# Mutating a minibinder against the lipoprotein LpqH

The target was LpqH, a lipoprotein from Mycolicibacterium, and the sequence used may cover only one domain of it. The binding site lay across several of its β-strands and the adjoining loops.

Target sequence: MRTGSALAVVASGAVLLSAACTRHPAPAPPPPAPPPPAVAPAPVLATDLPPGQAQLIVNGRDAGPLGPVVCSHRDGFSRYTIGETSLGVTVVITDDDVPSVRSVTIGDAGGVSIGYDADVSEDPPKASRNGDTLTVTGAGDGTDSTNPAHIVPTTYALAVTCPV

Starting minibinder, 82 residues: NNKVRLQFFFFVQLEDGIYHFYYLVVDIDGDIANVRLKDPDDDLLYEMDMSSKDFYETLDGSKSLEDFMKKMIKLLEEHARQ

Folding the sequences together gives this model.
């Protein structure tokens, strides 16, 4: 019978635990970091919307459901008003087949307000039509809604179709 | 050459209870800030000059764009009553 013989010293010497210096090989490298989350596909601006529908993309993020669309025409200009309160969008364009943008106002989209006015702003937005759908794309210096001293480089893309 | 133009666009509920969209255009030339409040139909509602220092103190001291715009509208309205 192999009892744990009087080699208790061997058992204590087998306390290989105390030989930590020789038993600390370089740790295995950590597993690779998980890949960063896949980037969600950028939203794509619609070019054909049902009557009374609108889509707004600000800094590559869809602003989500917008409020009602109201359209009017006066003195050779068309006005588009979309939504209400702090997420209001207003666009004024000429009534041409290739419209010129007079103004754009985006009251607060994702914490940023931005606009354009042809009399005072640079870098006019581009407007085009696809059937009854207007698209407007632009860029400029937006304002952080929580810190008005903070200027935010901002892009915006709007699609809108007037109600019938 | 230290001319600067700042533009602020905001939707404000006024005393009539109606939401109005405004833009504030600030032209800074040295020590003077020219401040204009306009509506989207290009109507000039108010205009004043103020020191650039006072303008930036108001801007930097505001807690939000709404707070800033309400302060500026109040200053412009008070100036218009003089």
């Amino acid at each position: 019978m192999r009892t744990g013989s009087a080699l208790a010293v061997v058992a204590s010497g087998a306390v290989l635990l105390s030989a930590a210096c020789t038993r600390h090989p370089a740790p295995a490298p950590p597993p690779p970091a998980p890949p960063p989350p896949a980037v969600a596909p950028a939203p794509v601006l619609a070019t054909d919307l049902p009557p009374g529908q609108a889509q707004l993309i600000v800094n590559g993020r869809d602003a989500g459901p917008l409020g009602p669309v109201v359209c009017s025409h006066r003195d050779g200009f068309s006005r588009y008003t979309i939504g209400e309160t702090s997420l209001g969008v207003t666009v004024v364009i000429t009534d041409d087949d290739v419209p010129s943008v007079r103004s754009v106002t985006i009251g607060d989209a994702g914490g940023v307000s931005i606009g354009y006015d042809a009399d005072v702003s640079e870098d006019p937005p581009k407007a085009s039509r696809n059937g009854d759908t207007l698209t407007v794309t632009g860029a400029g210096d937006g304002t952080d809604s929580t810190n008005p001293a903070h200027i935010v480089p901002t892009t915006y893309a709007l699609a809108v179709t007037c109600p019938v | 050459n230290n001319k600067v133009r700042l533009q602020f666009f905001f939707f404000v509920q006024l005393e009539d209870g109606i939401y109005h969209f405004y833009y504030l255009v600030v032209d800074i030339d040295g020590d003077i800030a020219n401040v204009r409040l306009k509506d989207p139909d290009d109507d000039l509602l108010y205009e004043m000059d103020m020191s650039s220092k006072d303008f930036y103190e108001t801007l930097d001291g505001s807690k939000s764009l709404e707070d800033f715009m309400k302060k500026m509208i109040k200053l412009l309205e008070e100036h218009a009553r003089q």

All structures and outcomes here were computed, with each effect judged from a predicted interface and nothing measured in the lab.

In the starting model, the binder's first two strands lay against the target, reaching from target Thr85 and Gly88 across Thr105, Ile114 and Gly115 to Asp117, Val120 and Ser121. A binder loop carrying Asp41 and Asp42 formed salt bridges with target Arg79 and Arg102. The binder's two helices met the target segment running from Thr143 to Ala149.

## Trial 1: Phe68 to Tyr

With Phe68 changed to Tyr in the binder's second helix, the design ranked lower than the start. Both rings rested on target Pro148, so the contacts did not explain the drop. The added hydroxyl may have been awkward to accommodate in nonpolar surroundings.

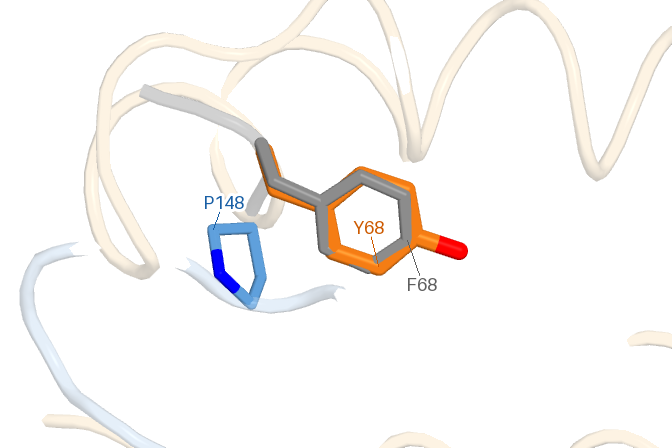
Phe68 to Tyr beside target Pro148, with the old side chain in gray, the new one in orange and the target in blue. The close-ups each come from a single predicted structure, whose polar contacts are dashed; some don't hold up in repeat predictions, and the text doesn't count them.

## Trial 2: Leu65 to Phe

Mutating Leu65 to Phe, also in the second helix, sent computed binding sharply down. The leucine had nestled against target Thr143, Ser145 and Pro148, while its backbone hydrogen-bonded to the backbone of Ser145. With phenylalanine, the binder could no longer be placed reliably. A large, rigid ring may not fit where the two backbones come so close.

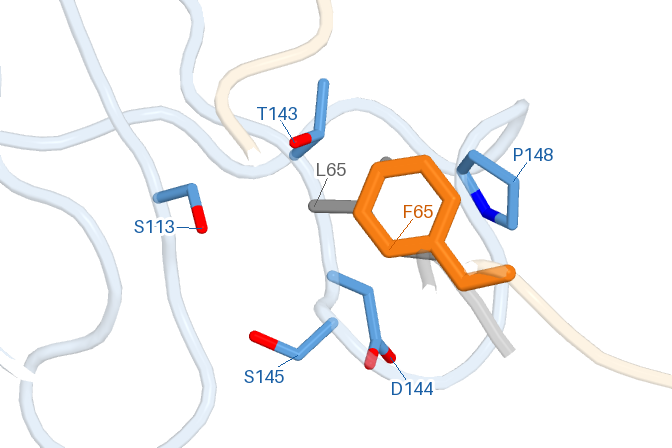
Leu65 to Phe, with target Ser113, Thr143, Asp144, Ser145 and Pro148.

## Trial 3: Leu65 to Glu

Leu65 to Glu, again made on the starting design, ranked far lower. Leucine's fit against target Thr143, Ser145 and Pro148 gave way to a complex too uncertain for contacts to be read. A carboxylate is costly to remove from water, and these uncharged residues probably offered little in return.

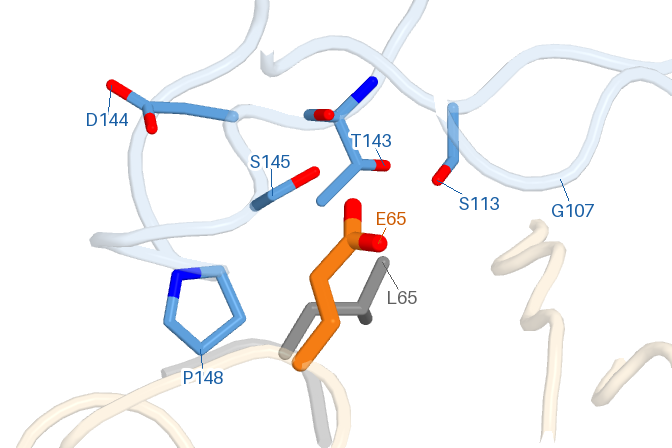
Leu65 to Glu, laid onto the earlier design's pose, near target Thr143, Asp144, Ser145 and Pro148.

## Trial 4: Leu59 to Tyr

The modelled interface deteriorated severely when Leu59, in the binder's first helix, was changed to Tyr. Leucine had covered target Pro148 and Ala149, whereas the variant had no dependable binding arrangement. That small nonpolar patch plausibly suited a compact aliphatic side chain better than a long ring with a polar tip.

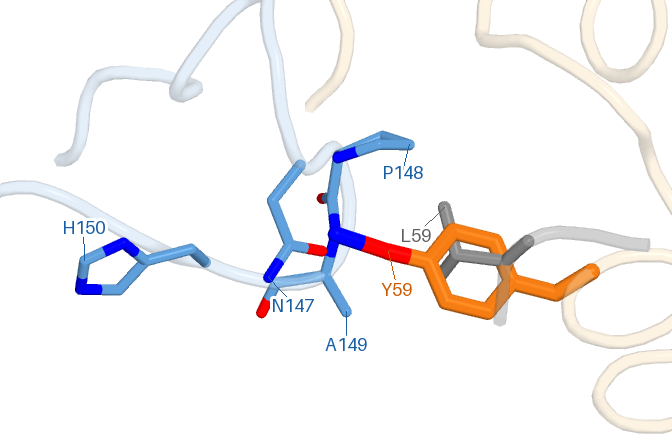
Leu59 to Tyr, with target Asn147, Pro148, Ala149 and His150.

## Trial 5: His20 to Thr

His20 to Thr, in the binder's second strand, left computed binding essentially unchanged. Neither residue made a lasting contact with the target. Threonine generally suits β-strands, but that brought no evident benefit here, and the mutation was not kept.

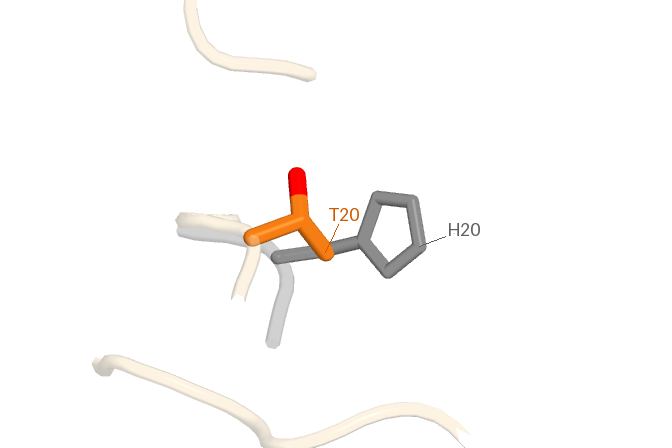
His20 to Thr, with no target residue near enough to draw.

## Trial 6: Asp41 to Gln

Changing the binder's loop residue Asp41 to Gln gave a design that ranked about level with the start. Aspartate had formed a salt bridge with target Arg79, which glutamine only grazed. The charge pair apparently contributed little, as is common when water competes for both partners. Asp41 stayed in place.

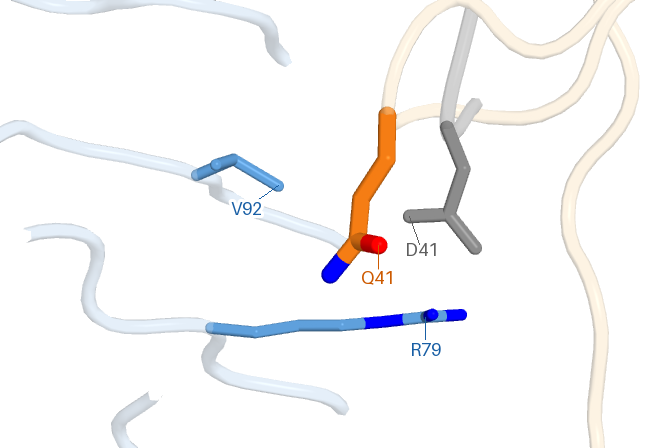
Asp41 to Gln, with target Arg79 and Val92.

## Trial 7: Phe8 to Leu

Phe8 to Leu, in the binder's first strand, was expected to reduce affinity greatly. The ring had leaned on target Thr143, and without it the binder's position became uncertain. Since leucine is also hydrophobic, size or shape seemed to matter, perhaps for supporting the binder's own fold as well as for reaching the target.

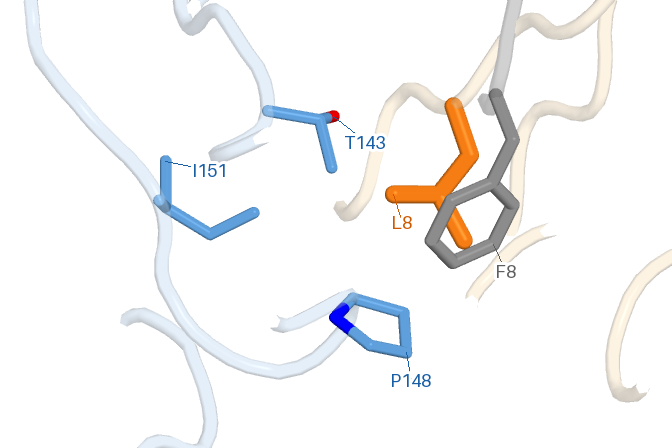
Phe8 to Leu, with target Thr143, Pro148 and Ile151.

## Trial 8: Leu65 to Lys

Computed binding fell steeply when Leu65 of the starting design was mutated to Lys. No trustworthy placement emerged to replace leucine's contacts with target Thr143, Ser145 and Pro148. Both charges and an aromatic ring had now fared poorly, suggesting that this spot called for a nonpolar side chain of moderate size.

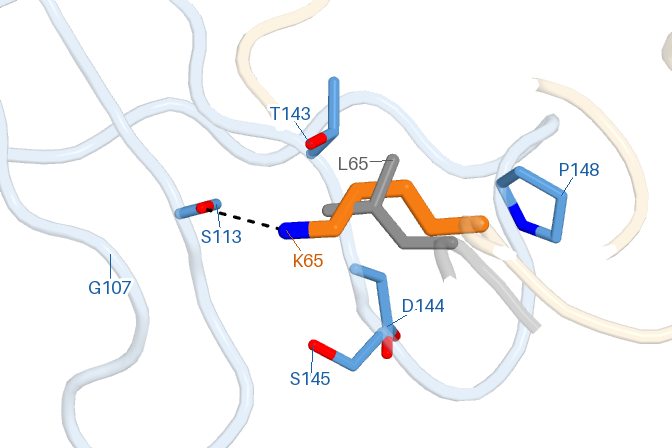
Leu65 to Lys, with target Gly107, Ser113, Thr143, Asp144, Ser145 and Pro148.

## Trial 9: Phe11 to Leu, Tyr23 to Arg and Leu65 to Ile

Together, Phe11 to Leu, Tyr23 to Arg and Leu65 to Ile ranked far below the start. In the binder's strands, Phe11 had lain against target Thr85 and Gly88, and Tyr23 had both touched and hydrogen-bonded to target Asp117. Leu65 had held the target loop around Ser145.

The new complex was too uncertain to show whether arginine paired with Asp117. Isoleucine branches closer to the backbone than leucine and might have fitted less well, but the loss could not be assigned to any one mutation.

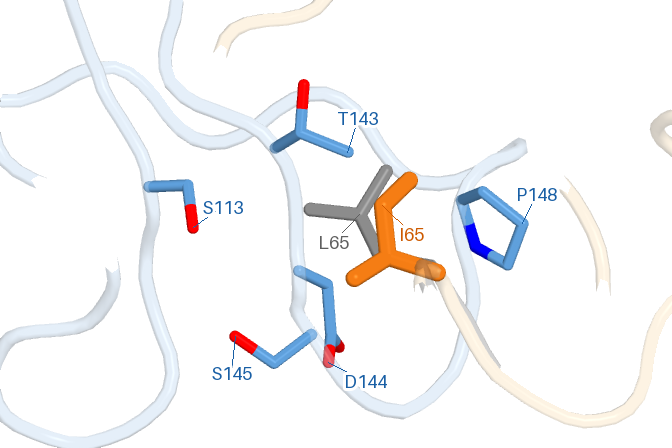
Leu65 to Ile, laid onto the earlier design's pose, near target Thr143, Asp144, Ser145 and Pro148.

## Trial 10: Arg5 to Trp, Pro40 to Trp and Leu65 to Tyr

Combining Arg5 to Trp, Pro40 to Trp and Leu65 to Tyr made the modelled interface deteriorate sharply. Arg5, in the binder's first strand, had rested on target Val120 and hydrogen-bonded to its backbone. The loop residue Pro40 had only brushed target Arg79 and Ser103, while Leu65 had sat against Thr143, Ser145 and Pro148.

With three bulky aromatics added, no reliable arrangement was found. Tyr65 was a reasonable suspect given the result with phenylalanine, although the tryptophans could also have contributed. The start remained the best design so far.

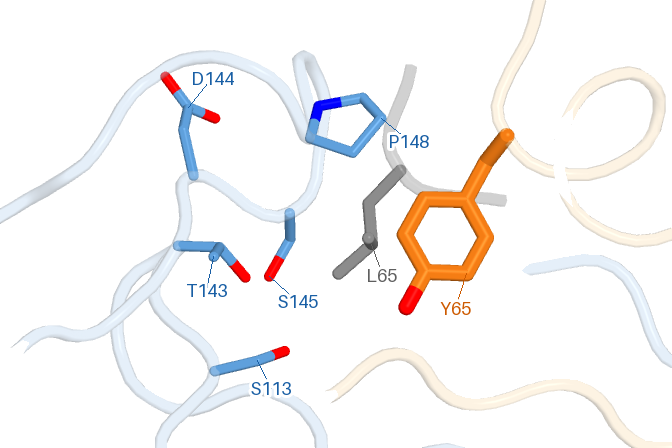
Leu65 to Tyr, with target Ser113, Thr143, Asp144, Ser145 and Pro148.

## Trial 11: Tyr22 to Leu

Tyr22 to Leu, in the binder's second strand, improved the modelled interface. Neither side chain steadily touched the target, but contacts appeared elsewhere: binder Phe21 met target Val89, and binder Pro40 met target Thr90. The effect was presumably indirect, with altered packing inside the binder letting its neighbours settle onto the target strand. This variant became the best design so far.

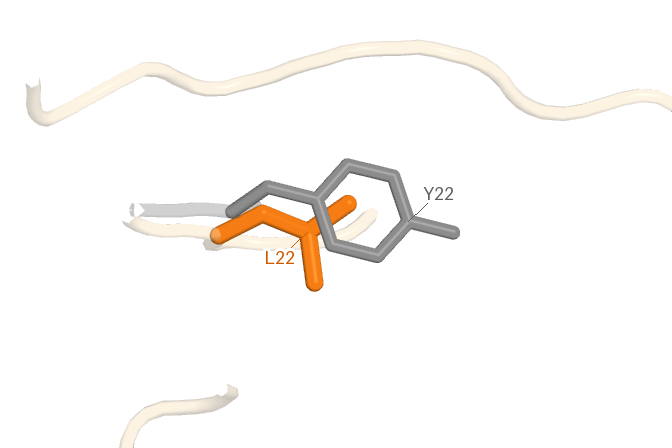
Tyr22 to Leu, with no target residue close enough to be shown.

## Trial 12: Tyr23 to His

Computed binding went up strongly when Tyr23 to His was added to the Leu22 design. In that design, the second-strand tyrosine had pressed against target Asp117 without the hydrogen bond seen at the start. Histidine kept the packing and formed a hydrogen bond to Asp117. Its shorter side chain probably placed a donor at a more comfortable distance from the carboxylate. His23 was carried forward with Leu22.

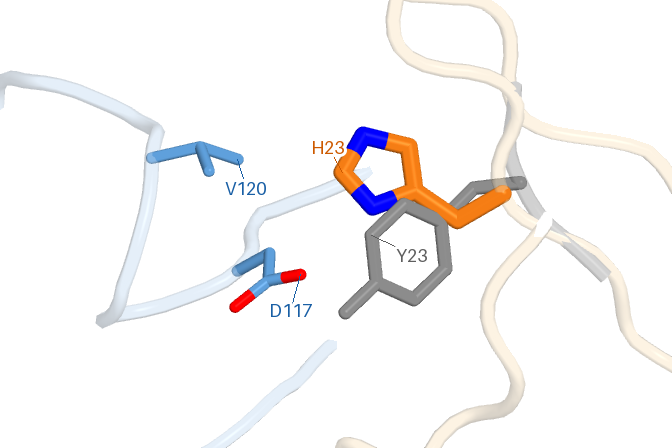
Tyr23 to His, with target Asp117 and Val120.

## Trial 13: Phe68 to Tyr

Phe68 to Tyr, now made alongside Leu22 and His23, ranked lower than the best design so far. As before, either ring lay on target Pro148, and the contacts gave no reason for the difference. The same result in two backgrounds suggested that the hydroxyl itself was unwelcome, and Phe68 was retained.

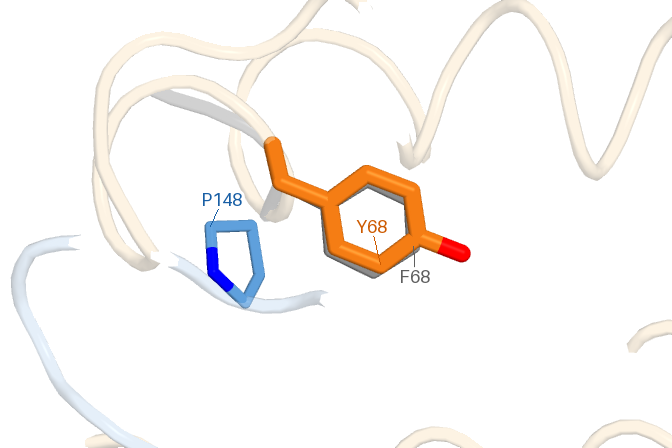
Phe68 to Tyr next to target Pro148.

## Trial 14: Phe10 to Gly, Phe21 to Pro and Asp42 to Gly

The combination of Phe10 to Gly, Phe21 to Pro and Asp42 to Gly was expected to enhance affinity. In the binder's first strand, Phe10 had only skimmed target Thr105, Asp108 and Ser113, and glycine kept a faint contact with Thr105. In the second strand, Phe21 had spread over target Thr81, Gly88, Val89, Thr90 and Thr105, whereas proline sat on just Thr90 and Thr105. In the loop, Asp42 had paired with target Arg102 but lay close to the like charges of Asp117 and Asp119. Glycine there scarcely reached Arg102 and Asp119.

Other contacts shifted too. Binder Phe9 gained target Asp117, and binder Phe11 exchanged target Glu84 and Leu87 for Val89 and Thr105. Binder Tyr19 lost a hydrogen bond to the backbone of target Thr85. Less bulk may have let the strands seat more closely, and removing the aspartate may have eased repulsion, but no mutation was tested alone. All three were carried forward.

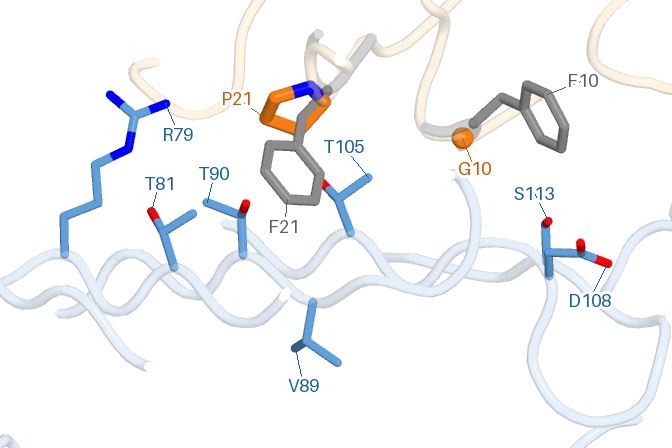
Phe21 to Pro and Phe10 to Gly, with target Arg79, Thr81, Val89, Thr90, Thr105, Asp108 and Ser113.

## Trial 15: Lys63 to Ser

Lys63 to Ser, in the loop between the binder's helices, made no appreciable difference to computed binding. Both residues had only a glancing contact with target Thr146, consistent with a position at the edge of the interface. The mutation was not kept.

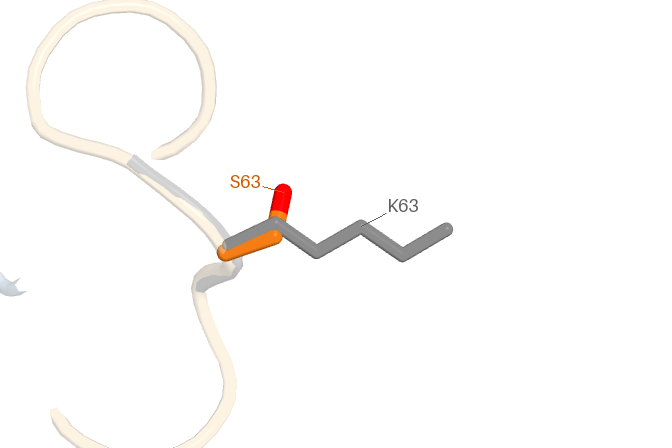
Lys63 to Ser, with no target residue near enough to appear.

## The best design overall

The design from trial 14 was the best overall, carrying Phe10 to Gly, Phe21 to Pro, Tyr22 to Leu, Tyr23 to His and Asp42 to Gly. It ranked far higher than the start, and its interface was predicted with confidence.

Final sequence: NNKVRLQFFGFVQLEDGIYHPLHLVVDIDGDIANVRLKDPDGDLLYEMDMSSKDFYETLDGSKSLEDFMKKMIKLLEEHARQ

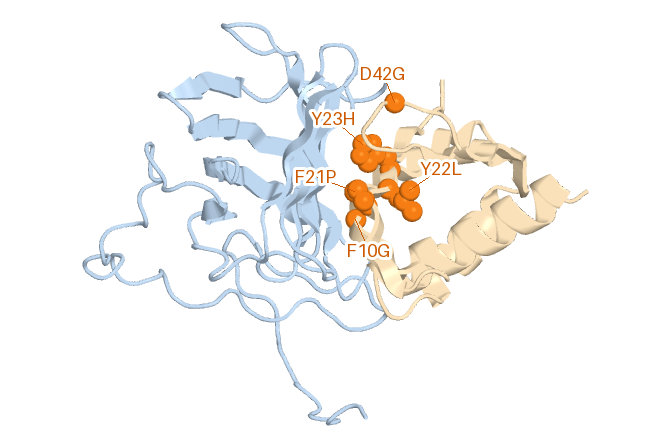
The whole final complex, with the target in pale blue, the binder in pale orange and the side chains that differ from the start as orange spheres.

## What LpqH wants from a binder

Around target Pro148, the predictions favored nonpolar side chains of particular sizes: leucine at binder positions 59 and 65, and phenylalanine at 68. Leu65 also supplied a backbone hydrogen bond to target Ser145. Phenylalanine was strongly preferred to leucine at position 8 in the starting design, although it was not among the final contacts.

At target Asp117, they favored a compact hydrogen-bonding ring. Binder His23 gave the largest gain from a single mutation and, in the final model, bonded to both Asp117 and Thr105. Binder Phe9 and Phe11 covered the target strands, Tyr19 met target Thr85 and Ser86, and Arg5, Gln7 and Val25 gathered around target Val120. Leucine at 22 seemed to help indirectly, while Gly10, Pro21 and Gly42 were supported only as a set.

Evidence on charge was weaker. Binder Lys38 paired with target Asp117 and Asp119 despite lying near Arg102, but was never varied, and the salt bridge from binder Asp41 to target Arg79 appeared dispensable. The predictions argued most clearly against a charge or an aromatic ring at 65, tyrosine at 59 and leucine at 8, and less strongly against tyrosine at 68.